User: The target is a DNA gyrase inhibitor from Oscillospiraceae.

Target sequence: MNLHLETIPPCPVAKMGRTGPYGAENAALMEKMKSWARLHSLMGADSVLYAIAWDNPQTTQPEDCRYDVCLVLPQGLLPPDGDMTLGRIAGGRYAVAVLPHTPEGVAEGWDQLFPALSQLGVQPDPSRPILERYAARMIQSHQCELCVPIL

Starting antibody Fv, numbered sequentially along each of VH and VL: VH: QVHLVQSGSELKKPGASVKVSCKASGYTLKGNPIKWVRQAPGQGLEWMGWIYDGGDQPAYAQGFTGRFVFSLDTSVDTAFLEISSLKTEDTGIYYCATNIYSGSYSPFMSYLLRSVWGRGTLVTVSS VL: QSVLTQPPSASGTPGQSVNISCSGSSSIMRTFNIYWYQQLPGTAPKLLIYRTSERHSGVPDRFSGSKSDTSASLAISGLRSEDEADYYCATYLVDDARRLFGGGTKLTVL

Reply: All structures here are modelled, and the effects on binding are computed from them, not measured.

User: The first trial makes VL T31K, Y35H and V94L. On the target, the threonine hydrogen-bonds to Q119, the tyrosine to E108, and the valine nestles among M1, L99, P100, G105 and Q112. Should I worry about wrecking binding?

Reply: Yes, binding is predicted to worsen sharply. No reliable pose emerges, and no single swap can be blamed. The starting design remains the baseline.

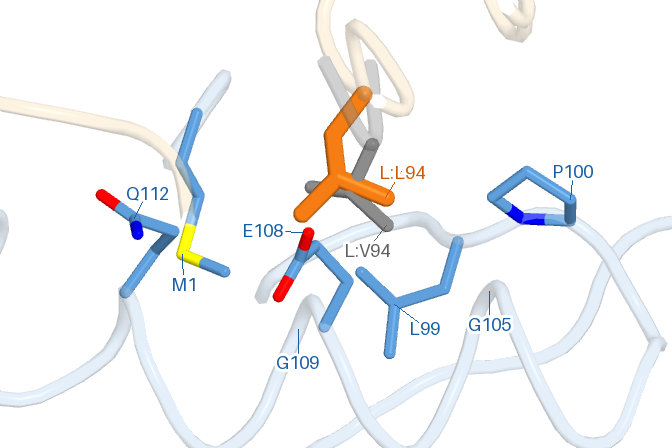
VL V94L near target L99, P100 and Q112, with the old side chain gray, the new one orange and target residues blue. These views use one predicted model apiece and draw its polar contacts as dashes; a bond that most other predictions lack is treated as absent in the text.

User: Next come VH Y52S and F108D with VL R51N and D95Y. The old residues respectively meet target H101, T102 and H142; P57 and W110; D111; and M1 and N2. Is this a worse binder than the baseline?

Reply: Yes, it is predicted to bind far worse and is discarded. Its placement is uncertain, but losing two aromatic rings and a salt bridge could contribute.

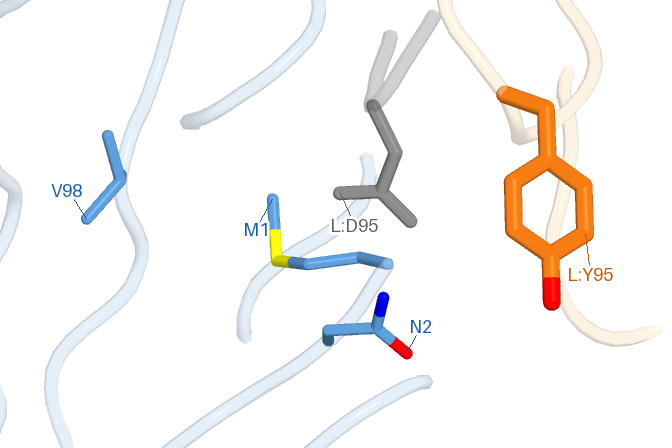
VL D95Y, overlaid on the earlier pose, beside target M1, N2 and V98.

User: VL Y35R alone replaces the ring that lies against target E108 and hydrogen-bonds to it. I need something at least as good as the baseline. Does this qualify?

Reply: No, its predicted binding falls far short, with no dependable pose to explain why. Offering a positive charge to a glutamate is apparently not enough in this design.

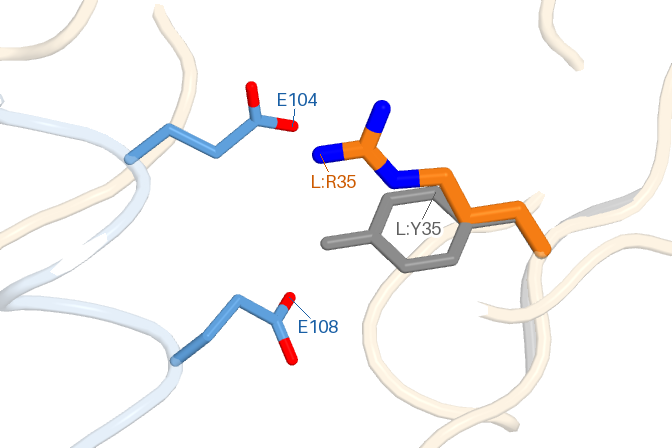
VL Y35R, overlaid on the earlier pose, beside target E104 and E108.

User: Judge VH G55Q with VL R30L and Y92H. The glycine has no stable contact, the arginine grazes target P115 and Q119, and the tyrosine rests on target E104 and E108. Does binding drop?

Reply: Yes, predicted binding drops steeply, so the baseline stands. Lost tyrosine packing may matter, but the modelled complex is too uncertain to tell.

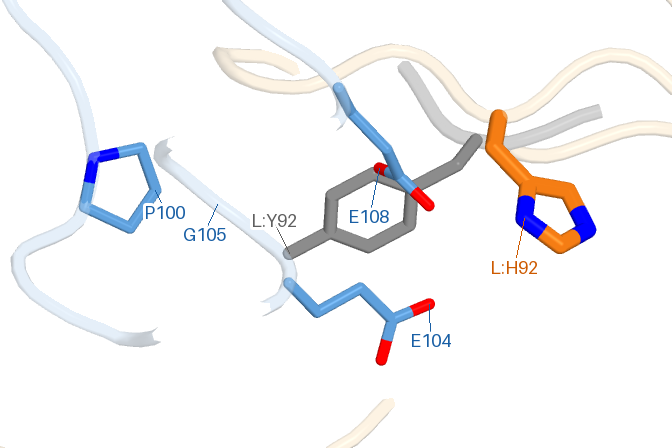
VL Y92H near target P100, E104, G105 and E108.

User: Now VL R30L joins VH S104G, S106G and F108T. The arginine skims target Q119, the serines brush target A27 and E132 respectively, and the phenylalanine leans on target P57 and W110. Should I fear for binding?

Reply: No, it is expected to improve, and this becomes the baseline. VL L30 settles against target Q119, while the new VH residues make only glancing contact. Smaller side chains may help CDR-H3, the third VH binding loop, fit, though no swap is isolated.

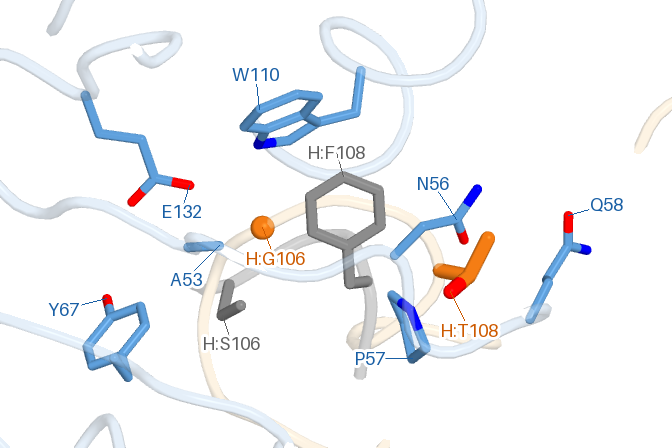
VH F108T and S106G near target P57, W110 and E132.

User: VH Y105G removes a ring that now only grazes target H101, V106 and Y134. Does that make a worse binder?

Reply: No, it is predicted to bind better and is kept. The glycine backbone hydrogen-bonds to target N26, and VH Y111 gains contacts with target A107 and D111. Shedding a bulky, little-used ring probably lets the loop reseat.

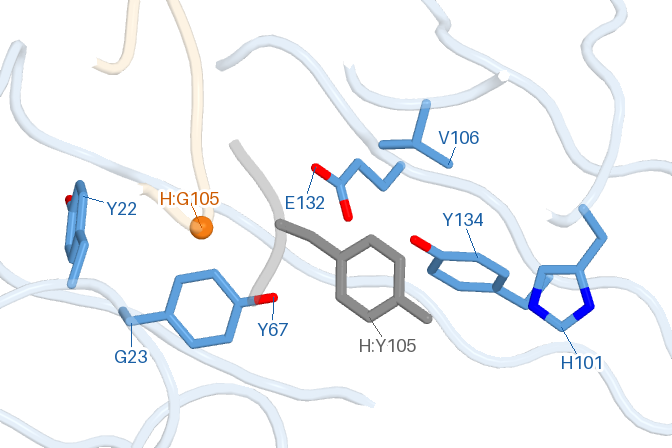
VH Y105G near target H101, V106 and Y134.

User: Take VH G31A, N99S and G106K with VL Y35S. The first glycine brushes target P103 and the second A53 and W110; the asparagine and tyrosine hydrogen-bond to target E104 and E108 respectively. Does this at least match the baseline?

Reply: No, it falls far below in the predictions and is dropped. No convincing pose forms. The serines may be too short to reach the glutamates, or lysine may crowd the loop.

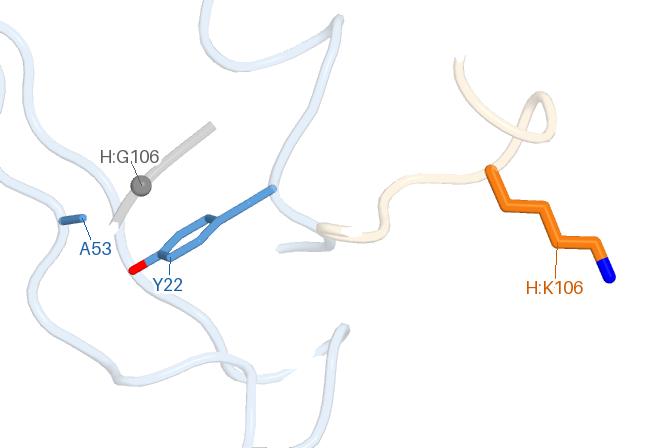
VH G106K, overlaid on the earlier pose, near target Y22 and A53.

User: Assess VH S110Y with VL R99H. The serine has no lasting contact, and the arginine forms a salt bridge with target E104. Does binding fall?

Reply: No, computed binding climbs, and both swaps carry forward. The tyrosine lies against target Q58, while the histidine scarcely reaches target E104. That salt bridge seems dispensable here, though either swap could drive the gain.

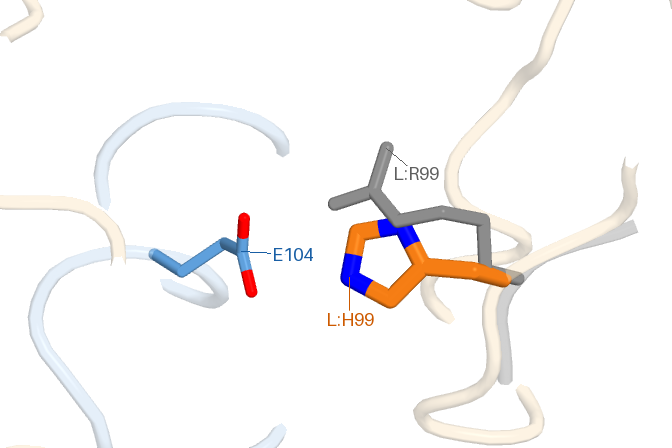
VL R99H beside target E104.

User: Next are VH G54K and Y111R with VL D95N. The glycine skims target H142, the tyrosine engages target A107 and D111, and the aspartate meets target M1 and N2. Should I be worried?

Reply: No, the prediction is stronger binding, so all three join the baseline. The asparagine preserves the aspartate's contacts, while neither new positive residue has a steady partner. Elsewhere, VH Q57 gains target Q140 and H142. Each swap makes the binder more positive, which may suit this acidic surface.

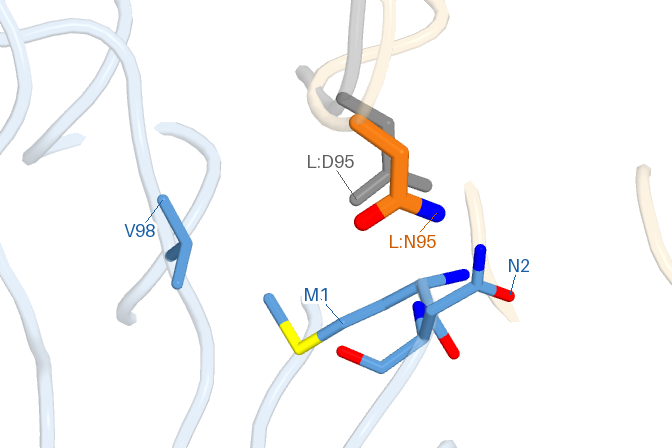
VL D95N beside target M1, N2 and V98.

User: VL L30Y and R51E replace a leucine resting on target Q119 and an arginine paired with target D111. Is the result worse?

Reply: Yes, predicted binding is much worse, and neither is kept. There is no trustworthy pose, but repulsion between the new glutamate and target D111 is a plausible cause.

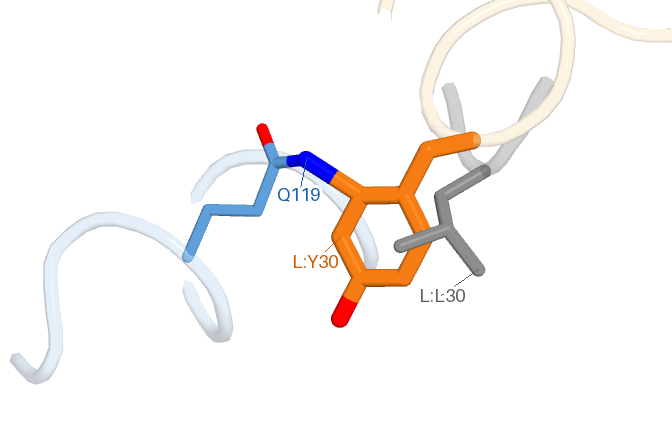
VL L30Y beside target Q119.

User: VL Y35H now comes alone, replacing the tyrosine bonded to target E108. Is it at least as good as the baseline?

Reply: Yes, it roughly matches in predicted binding, though the baseline keeps tyrosine. Histidine preserves the hydrogen bond, which may be all this position needs here.

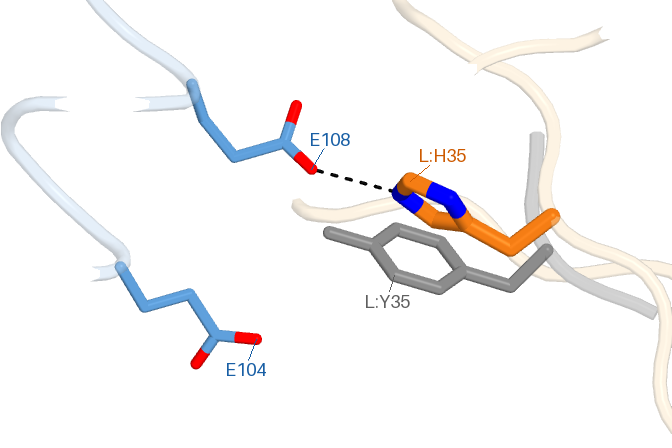
VL Y35H beside target E104 and E108.

User: Judge VL Y92H by itself, where tyrosine lies across target E104 and E108. Does binding drop?

Reply: Yes, modelled binding drops heavily, so tyrosine stays. Histidine still touches both glutamates and adds a backbone hydrogen bond to target Q112, so local contacts do not explain this. Farther off, VH D56 and Q57 lose target H142, suggesting a shift in the whole interface.

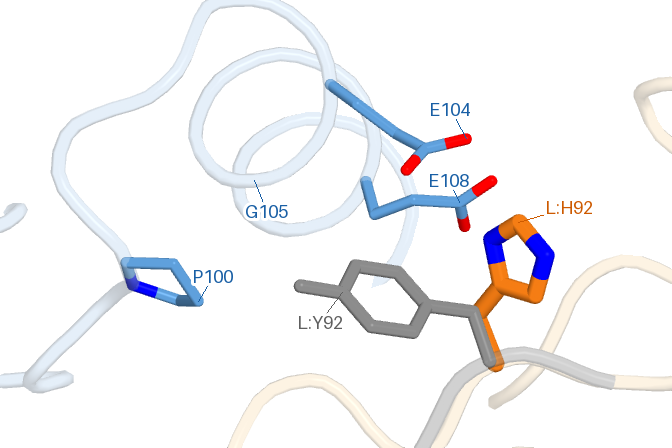
VL Y92H with target P100, E104, G105 and E108.

User: VH M109G removes a side chain packed against target Y22, G23 and P57. Might that wreck binding?

Reply: No, it is predicted to enhance it, giving a new baseline. The glycine makes little contact, but VH G104 and G106 gain backbone hydrogen bonds to target G23 and E132, and VH P107 meets target P57. Some neighboring contacts disappear, so flexibility probably lets the loop trade up to a better fit.

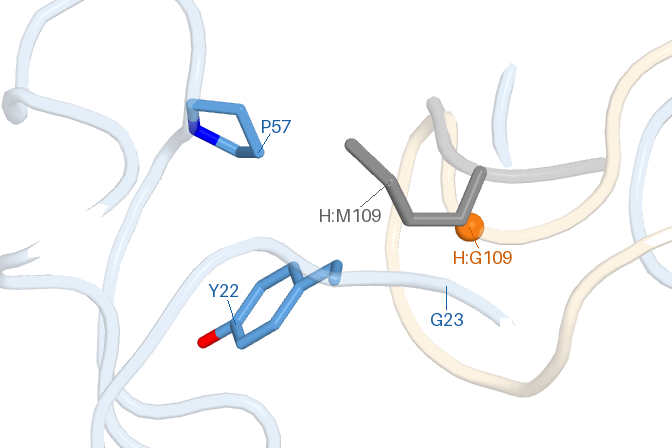
VH M109G near target Y22, G23 and P57.

User: VL Y35R returns on this baseline, again replacing the tyrosine on target E108. Does it bind worse?

Reply: No, predicted binding is about the same, and the baseline is unchanged. Arginine forms salt bridges with target E104 and E108, perhaps offset by lost hydrogen bonds from VL N33 and Y92. Its earlier heavy cost suggests that tolerance depends on the rest of the binder.

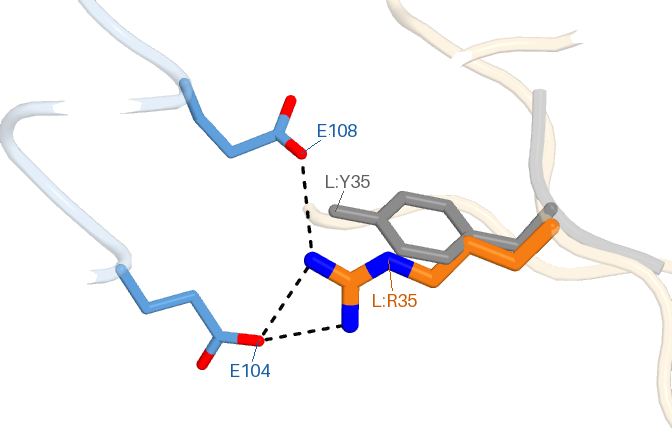
VL Y35R beside target E104 and E108.

User: VH G106F replaces a glycine whose backbone bonds to target E132. Does it clear the baseline's bar?

Reply: No, it is predicted to fall short. Phenylalanine finds no stable partner, and VH G104 and G105 lose their backbone bonds too. The ring likely keeps the loop from lying close.

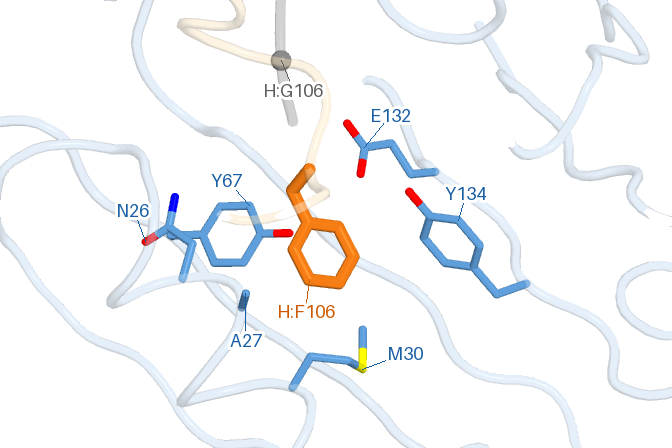
VH G106F, with the old binder overlaid on the new pose, near target N26, E132 and Y134.

User: Which design is best overall, and what does this target want?

Reply: The baseline reached with VH M109G is best, with predicted binding far above the start. It also carries VH G54K, S104G, Y105G, S106G, F108T, S110Y and Y111R, plus VL R30L, D95N and R99H.

Final sequence: VH: QVHLVQSGSELKKPGASVKVSCKASGYTLKGNPIKWVRQAPGQGLEWMGWIYDKGDQPAYAQGFTGRFVFSLDTSVDTAFLEISSLKTEDTGIYYCATNIYSGGGGPTGYRLLRSVWGRGTLVTVSS VL: QSVLTQPPSASGTPGQSVNISCSGSSSIMLTFNIYWYQQLPGTAPKLLIYRTSERHSGVPDRFSGSKSDTSASLAISGLRSEDEADYYCATYLVNDARHLFGGGTKLTVL

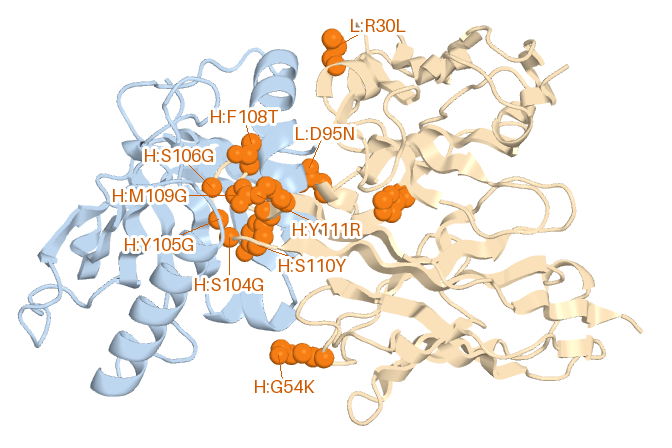
The final complex, with the target pale blue, the binder pale orange and side chains changed from the start as orange spheres.

The predictions favor positive charges and hydrogen-bond donors along the target's acidic helix: VH K35 and N99 for target E104, VL N33 and Y35 for target E108, and VL R51 for target D111. VL position 35 accepts histidine or arginine in later baselines, without gain.

They also favor tyrosine at VL 92. Further packing comes from VL V94 on target L99 and P100, VH Y52 on target T102 and H142, and VH P107 on target Y22, P57 and W110. Glycines at VH 104 to 106 and 109 appear to let the loop's backbone reach target G23, N26 and E132.

The predictions argue against bulk at VH 106, histidine at VL 92 and, less certainly, a negative charge facing target D111.